# Designing a minibinder against a bacterial ASCH domain-containing protein

The chemical problem at this site was to cover hydrophobic side chains spread over helices, strands and loops, while accommodating the charges and backbone groups beside them. The target was a bacterial ASCH domain-containing protein, and the binder had 66 residues. Every structure and binding effect described here was computed, not measured.

Target sequence: MAEMKRLIFGEGLMFPTLTGEKQITLRKYRAGSHDFVKGEVIRGEFKDGLNVLLQITADTEKKPFNELTDAEAQADGFNNAEDAFNGLKDYYPDLQKTDLLATIRYEIVKVDGTHAVSINEYAQ

Starting binder: QNYSKLNPEKYDPKEVTRAMISRVRRRLRRAQRTYAAEPTEDNRGLAEFYRNFLEFLKEVRRRQAQ

In silico complex, binder last:
């Protein structure tokens, strides 16, 4: 099999993603990146060091930022679409409301190293 | 794969809410039902993960009173 595609999460996104609260990720679209298809399994990587397998639940949607709904922003962990815009400018300082966003939808189907997540090994 | 262990002391107890713990309990229950209906190794692993993650979150939150 070809190498598995990866989705790398920013700082602080592990808990919301693992709880299922966050099932959407918004990225500034760049051709050749983030073009996932429904049913595809990819590896999600967290800064905390845990990896997961994500099943893509819809083809990557590409639309101008100004078409983002409050519901979509909330599913990515923002309060509303305006909050998402401000939050994304931290990563894309030149972001415009007319820029294309990739909306990536997924759910966790496996935690890579699931058997190794243990609170009693963290100190040693 | 060399996998880093999660350290509860690294996390602020305020990052863990009762609502978050409730969500993980529901996820654990769902994973257990899925395993019972289809007892694959992947389904067992996911249920085991949520059990361990629930205990991890409780440990992080336990320090809120300290």
């Amino acid at each position: 099999m070809a190498e598995m595609k990866r989705l790398i999460f920013g700082e602080g996104l592990m808990f919301p993603t693992l709880t299922g609260e966050k099932q959407i990720t918004l990225r500034k679209y760049r051709a050749g990146s983030h073009d996932f298809v429904k049913g595809e399994v990819i590896r999600g990587e967290f800064k905390d060091g845990l990896n997961v397998l994500l099943q893509i639940t819809a083809d990557t949607e590409k639309k101008p930022f100004n078409e983002l709904t409050d519901a979509e922003a909330q599913a990515d962990g923002f309060n509303n679409a305006e909050d998402a815009f401000n939050g994304l400018k931290d990563y894309y300082p030149d972001l415009q409301k007319t820029d294309l966003l990739a909306t990536i939808r997924y759910e966790i189907v496996k935690v890579d190293g699931t058997h190794a997540v243990s609170i009693n090994e963290y100190a040693q | 794969q060399n996998y880093s262990k999660l350290n509860p002391e690294k996390y602020d107890p305020k990052e863990v809410t009762r609502a978050m713990i409730s969500r993980v309990r529901r996820r654990l229950r769902r994973a257990q039902r899925t395993y019972a209906a289809e007892p694959t190794e992947d389904n067992r692993g996911l249920a085991e993960f949520y059990r361990n993650f629930l205990e991890f979150l409780k440990e992080v939150r336990r320090r809120q009173a300290q």

In the starting model, the binder's second helix laid Phe49, Phe53, Phe56 and Leu57 across a patch that included target Phe15, Leu18, Val111 and Ile119. Its first helix met target Thr19, and its N-terminal loop added further contacts. Binder Arg23 and Asp42 formed salt bridges with target Glu21 and Lys110, respectively. Each round edited the best binder so far, called the parent.

1. Arg27→His/Arg44→Gln/Phe49→Ile/Phe53→Ser ranked far worse than the parent. The two phenylalanines had shared target Leu18, while the arginines had hydrogen-bonded to target His115 and the Thr19 backbone. No reliable pose emerged, possibly because aromatic packing and polar anchors were removed together.

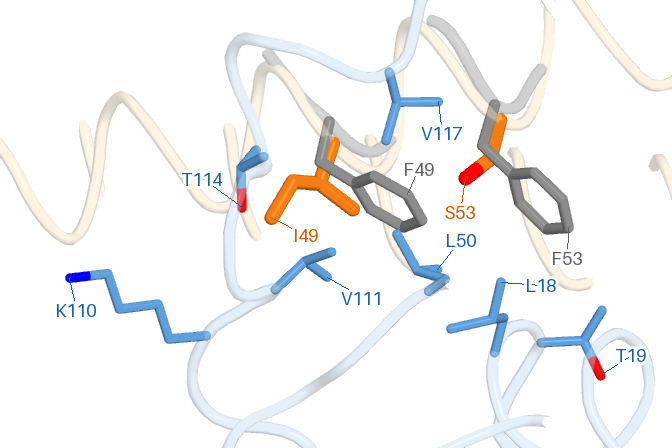
Phe49→Ile/Phe53→Ser overlaid on the parent's pose, with old side chains gray, new ones orange and target residues, including Leu18 and Val111, blue. Only one of the repeated predictions is pictured each time, with dashes for its possible hydrogen bonds; the text counts only contacts that most of the models share.

2. Lys5→Glu/Arg23→Met/Phe49→Leu/Phe53→Ile was predicted to bind much worse, and its placement was uncertain. Leucine and isoleucine were still hydrophobic, but may have covered target Leu18 less well than the rings. Methionine also could not keep the salt bridge to target Glu21.

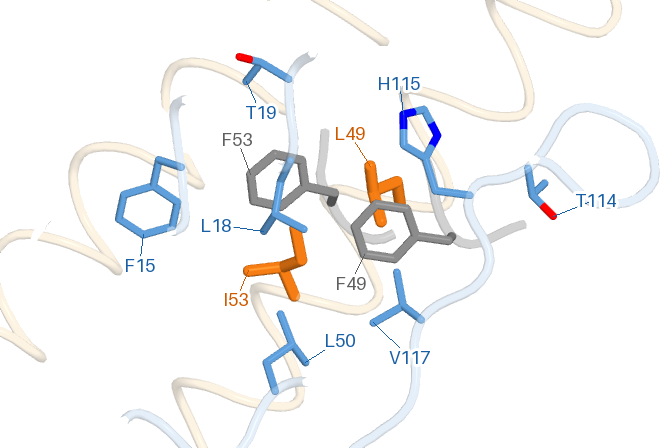
Phe49→Leu/Phe53→Ile near target Phe15, Leu18 and Val117.

3. Pro8→Phe/Tyr11→Phe/Phe53→Ile/Phe56→Trp was strongly disfavored by the calculation, which found no dependable pose. Binder Tyr11 had hydrogen-bonded to target Asp48 and now lacked its hydroxyl. Binder Pro8 and Phe56 had both rested on target Ile119, where larger rings may have been crowded.

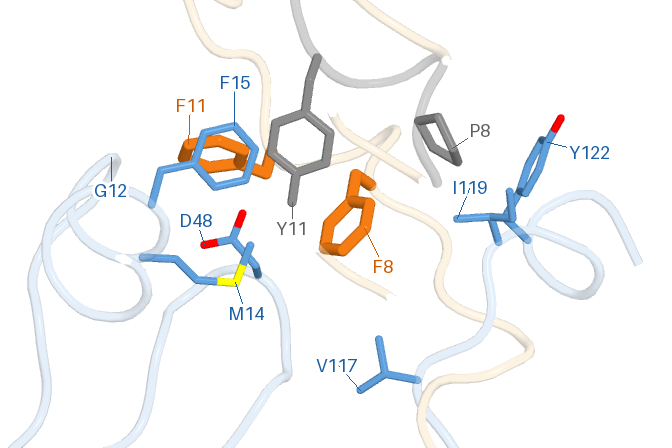
Pro8→Phe/Tyr11→Phe on the parent's pose, near target Asp48, Ile119 and Tyr122.

4. Glu15→Gly/Leu46→Lys/Phe49→Trp/Phe56→Leu ranked much worse and could not be placed with confidence. Binder Phe49 had sat among target Leu18, Val111, Thr114 and Val117, perhaps too snugly for tryptophan. Lysine also introduced a charge where binder Leu46 had grazed target Val109 and Val111.

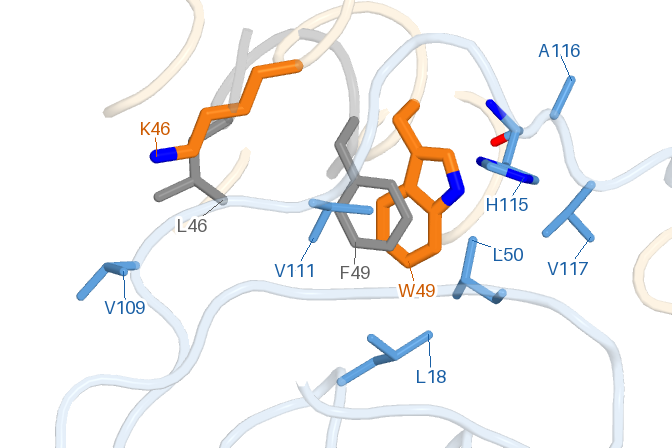
Leu46→Lys/Phe49→Trp beside target Leu18, Val109 and Val111.

5. Asn2→Asp/Asp12→Ala/Tyr50→Arg/Phe56→Met was predicted to bind far better and became the parent. Binder Phe56 had touched target Phe15 and Ile119; in a shifted pose, the flexible methionine lay against Ile119 and Tyr122. Binder Arg50 only brushed target Leu18 and Ile108, giving up tyrosine's hydrogen bond to the Leu18 backbone, and neither loop position made steady contact. Binder Arg23 replaced Arg27 in bonding to the target's Thr19 backbone, and binder Asp42 gained packing against target Lys110. The gain may have come from this reseating, but no single edit could be credited.

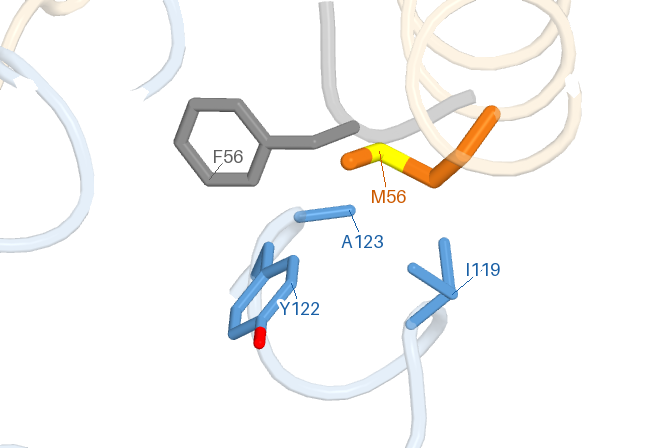
Phe56→Met near target Ile119 and Tyr122, with the old binder laid onto the new pose.

6. Gln1→Leu/Asn7→Pro/Lys10→Glu/Arg27→Asn ranked far below this new parent, without a credible pose. Binder Arg27 had leaned on target Gly20, which the shorter asparagine might not reach. The three loop residues had made little or no contact, so contacts offered only a partial explanation.

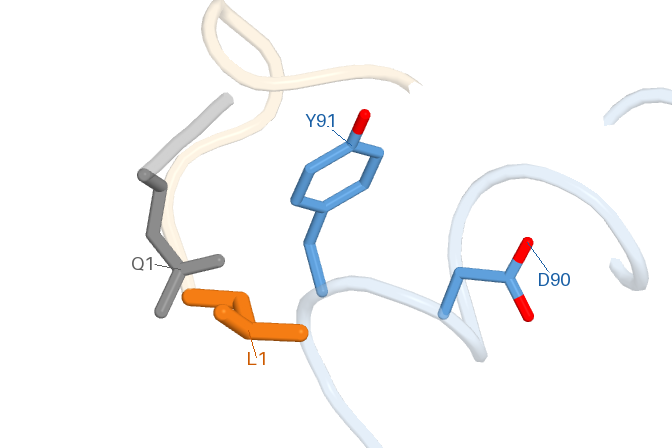
Gln1→Leu on the parent's pose, with target Asp90 and Tyr91.

7. For Asp2→Asn/Leu6→Phe/Phe49→Gln/Met56→His, predicted binding was much worse and the pose unresolved. Binder Phe49 had contacted target Leu18, Leu50, Val111 and Ile119, a surface offering little to a polar amide. Histidine likewise added polarity beside target Ile119, whereas the two loop positions had no stable contacts to lose.

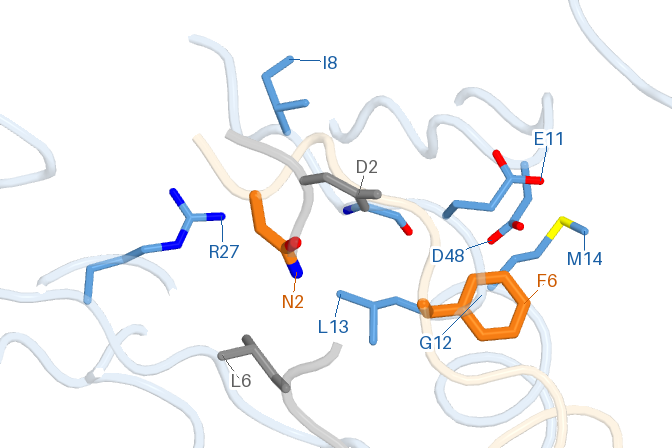
Asp2→Asn/Leu6→Phe on the parent's pose, near target Gly12, Met14 and Asp48.

8. Met20→Ile/Asn43→Trp/Leu46→Ile/Met56→Leu was heavily disfavored, leaving no trustworthy pose. Binder Met20 had covered target Phe15 and Thr19, and binder Leu46 had met target Ile108 and Val109. Altered branching may have spoiled these fits, although the bulky tryptophan near target Val109 was another candidate.

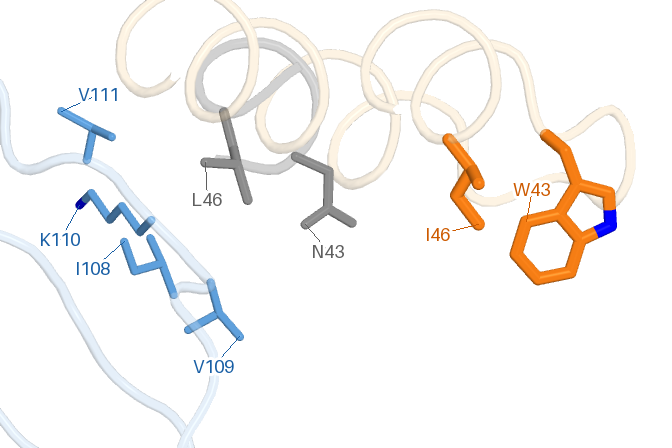
Asn43→Trp/Leu46→Ile on the parent's pose, along target Ile108 to Val111.

9. Leu6→Ile/Phe49→His/Phe53→Tyr/Met56→Val ranked far worse and found no convincing placement. Binder Phe53 had nestled against target Phe15, Leu18, Thr19 and Tyr122. Histidine and tyrosine preserved rings but added polar groups that may have been costly to bury, while valine lacked methionine's reach.

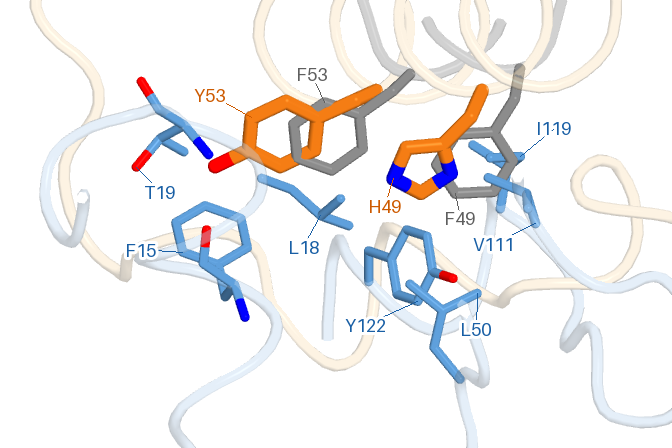
Phe49→His/Phe53→Tyr on the parent's pose, among target Phe15, Leu18 and Val111.

10. Asn7→Pro/Lys10→Glu/Arg27→Asn/Arg50→Leu was expected to bind much worse, and its pose was unreliable. Binder Arg50 had only skimmed target Leu18 and Ile108. Leucine suited those neighbors chemically, but the other three edits were shared with round 6, suggesting that the trouble lay among them.

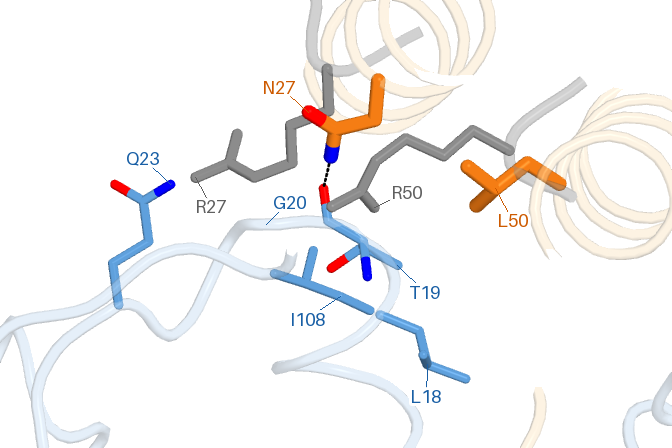
Arg27→Asn/Arg50→Leu near target Leu18, Gly20 and Ile108.

11. Asp2→Ser/Asn43→Phe/Phe49→Thr/Leu57→Tyr fell far down the ranking, with no clear binding position. Small, polar threonine probably left target Leu18, Leu50 and Val111 poorly covered. Tyrosine also demanded more room where binder Leu57 had met target Phe15.

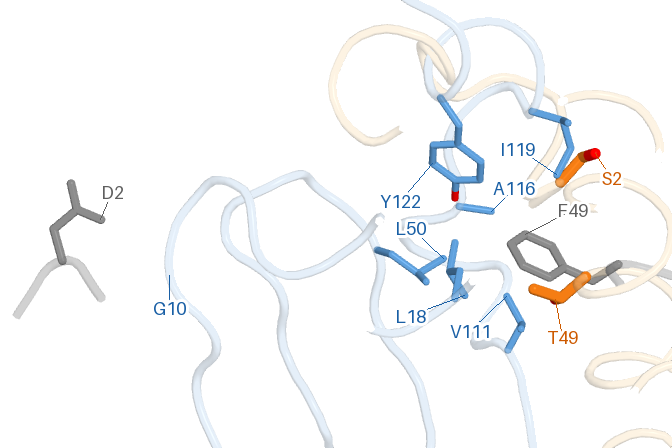
Asp2→Ser/Phe49→Thr on the parent's pose, with target Gly10, Leu18 and Val111.

12. Asp2→Gly/Arg27→Tyr/Asp42→Glu/Phe49→Leu was strongly disfavored. In a shifted pose, binder Tyr27 still reached target Gly20, but binder Glu42 lost aspartate's salt bridge to target Lys110 despite carrying the same charge. Binder Leu49 kept target Leu18, Val111 and Ile119 but no longer reached Leu50. Both losses suggested that side-chain dimensions mattered as well as chemical class.

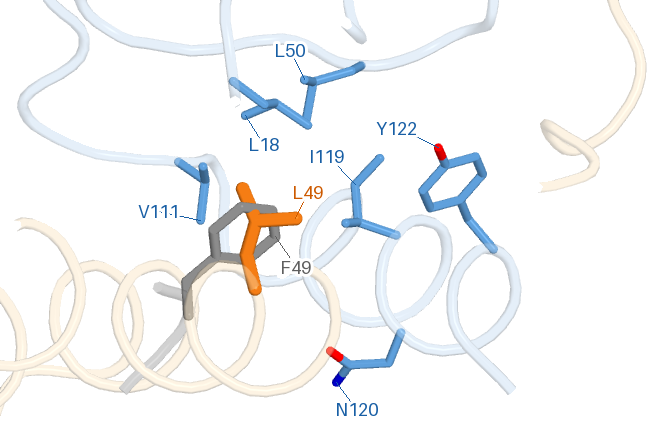
Phe49→Leu among target Leu18, Leu50, Val111 and Ile119.

13. With Ser4→Tyr/Tyr11→Trp/Leu46→Tyr/Asn52→Met, the design was predicted to bind far worse. Binder Trp11 added contact with target Phe15, and binder Tyr46 extended onto target Lys110 and Val111. However, the pose moved, binder Asp42 lost its packing against target Lys110, and binder Met52 only grazed target Ile119, where asparagine had rested. The added bulk may have displaced more useful contacts.

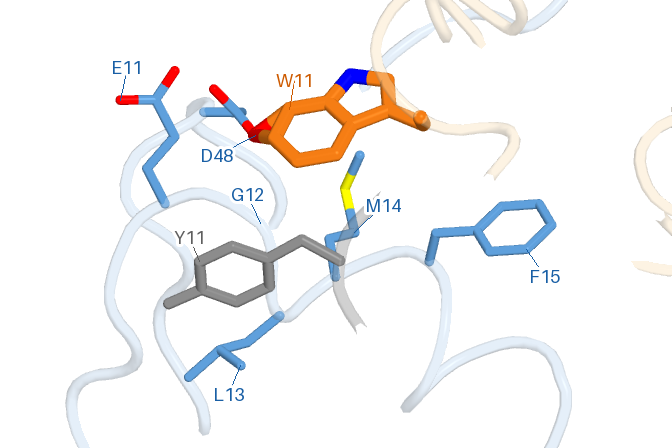
Tyr11→Trp near target Gly12 and Phe15, with the old binder laid onto the new pose.

14. Asn7→Leu/Tyr11→Ser/Leu46→Trp/Met56→Ile ranked much worse and yielded no dependable complex. Tryptophan may have been too large against target Ile108 and Val109. Serine also removed the ring that had covered target Gly12, and isoleucine was less pliable than the methionine beside target Ile119.

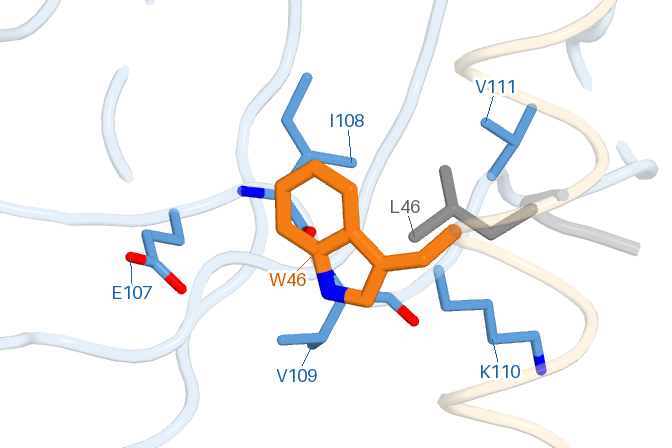
Leu46→Trp on the parent's pose, along target Glu107 to Val111.

15. Gln1→Leu/Leu6→Trp/Tyr11→Trp/Val24→Phe was sharply disfavored, its placement left in doubt. Binder Val24 had fitted against target Thr19, where phenylalanine might have pushed the first helix away. The loop, which had touched target Gly12 through binder Tyr11, also had to house two tryptophans.

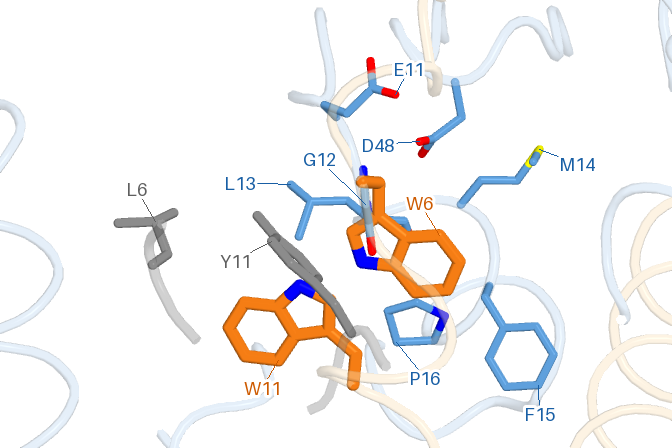
Leu6→Trp/Tyr11→Trp on the parent's pose, near target Gly12, Met14 and Phe15.

16. Asp2→Met/Ser4→Tyr/Lys10→Tyr/Asn43→Met was predicted to bind much worse and gave no reliable pose. Binder Asn43 had lightly touched target Val109, and the other three had no lasting partners. The contacts did not explain this result.

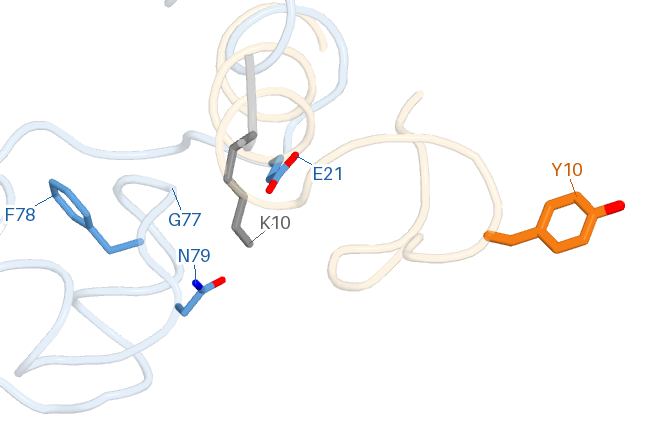
Lys10→Tyr on the parent's pose, with target Glu21 and Phe78.

17. Gln1→Met/Ser4→Lys/Asn43→Arg/Val60→Ala ranked better, and all four edits were carried forward. Binder Gln1 had brushed target Lys47, whereas methionine settled against target Val117. The other new residues made no steady contact, and binder Met56 left target Tyr122 as the pose shifted. The new hydrophobic contact plausibly helped, although its effect was not isolated.

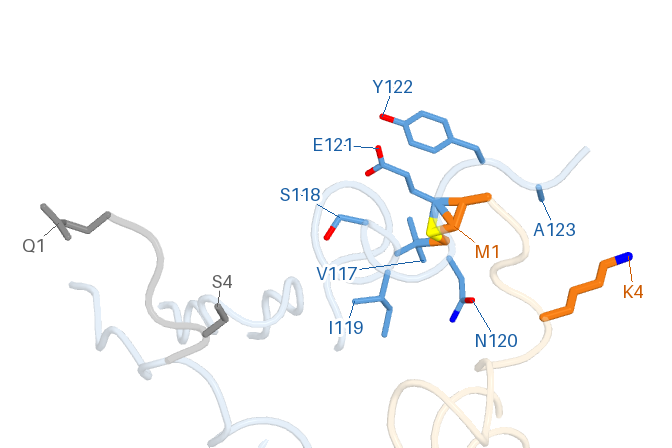
Gln1→Met/Ser4→Lys with target Val117 to Ala123, the old binder laid onto the new pose.

18. Met1→Trp/Lys5→Arg/Arg30→Asn/Leu57→Gly ranked far worse than that parent and could not be confidently positioned. Glycine removed the side chain resting on target Phe15 and may have loosened the binder's second helix. Tryptophan may also have fitted target Val117 less well than methionine.

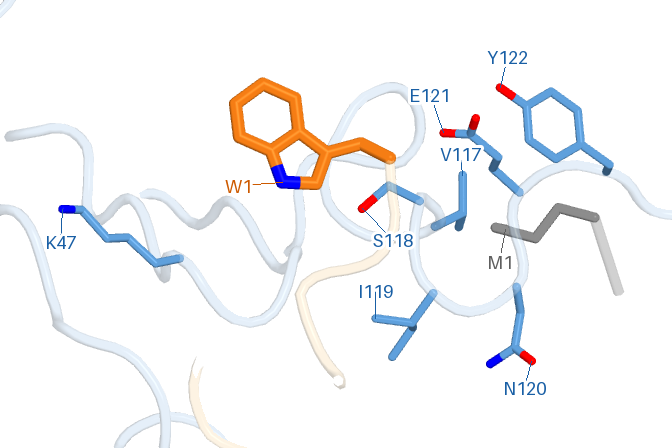
Met1→Trp on the parent's pose, near target Lys47 and Val117.

The best design came from round 17 and included the edits of round 5. It was predicted to bind far better than the start, with a confidently modelled interface.

Final binder: MDYKKLNPEKYAPKEVTRAMISRVRRRLRRAQRTYAAEPTEDRRGLAEFRRNFLEMLKEARRRQAQ

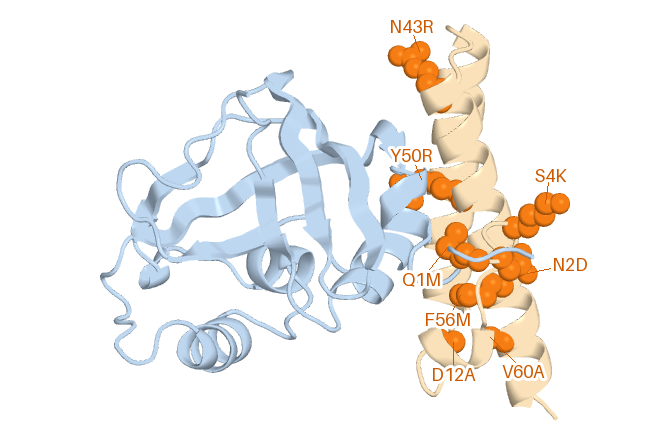
The final complex, with the target pale blue, the binder pale orange and side chains that differ from the start as orange spheres.

The predictions favored a hydrophobic face on the binder's second helix: Phe49 against target Leu18, Leu50 and Val111, and Phe53 against target Phe15, Leu18 and Thr19. Leucines flanked these rings, with binder Leu46 on target Ile108 and Val109, and binder Leu57 on target Phe15. On the first helix, binder Met20 and compact Val24 covered target Thr19. Methionines at binder positions 1 and 56 arrived with the favored edits.

At the polar rim, the calculation favored keeping binder Arg23 on the target's Thr19 backbone, binder Arg27 over target Gly20, and the short binder Asp42 paired with target Lys110. It disfavored designs that replaced either central phenylalanine, put large rings at binder positions 24 or 46, or loaded the N-terminal loop with aromatics. Because edits always came in groups, each of these preferences remained an inference.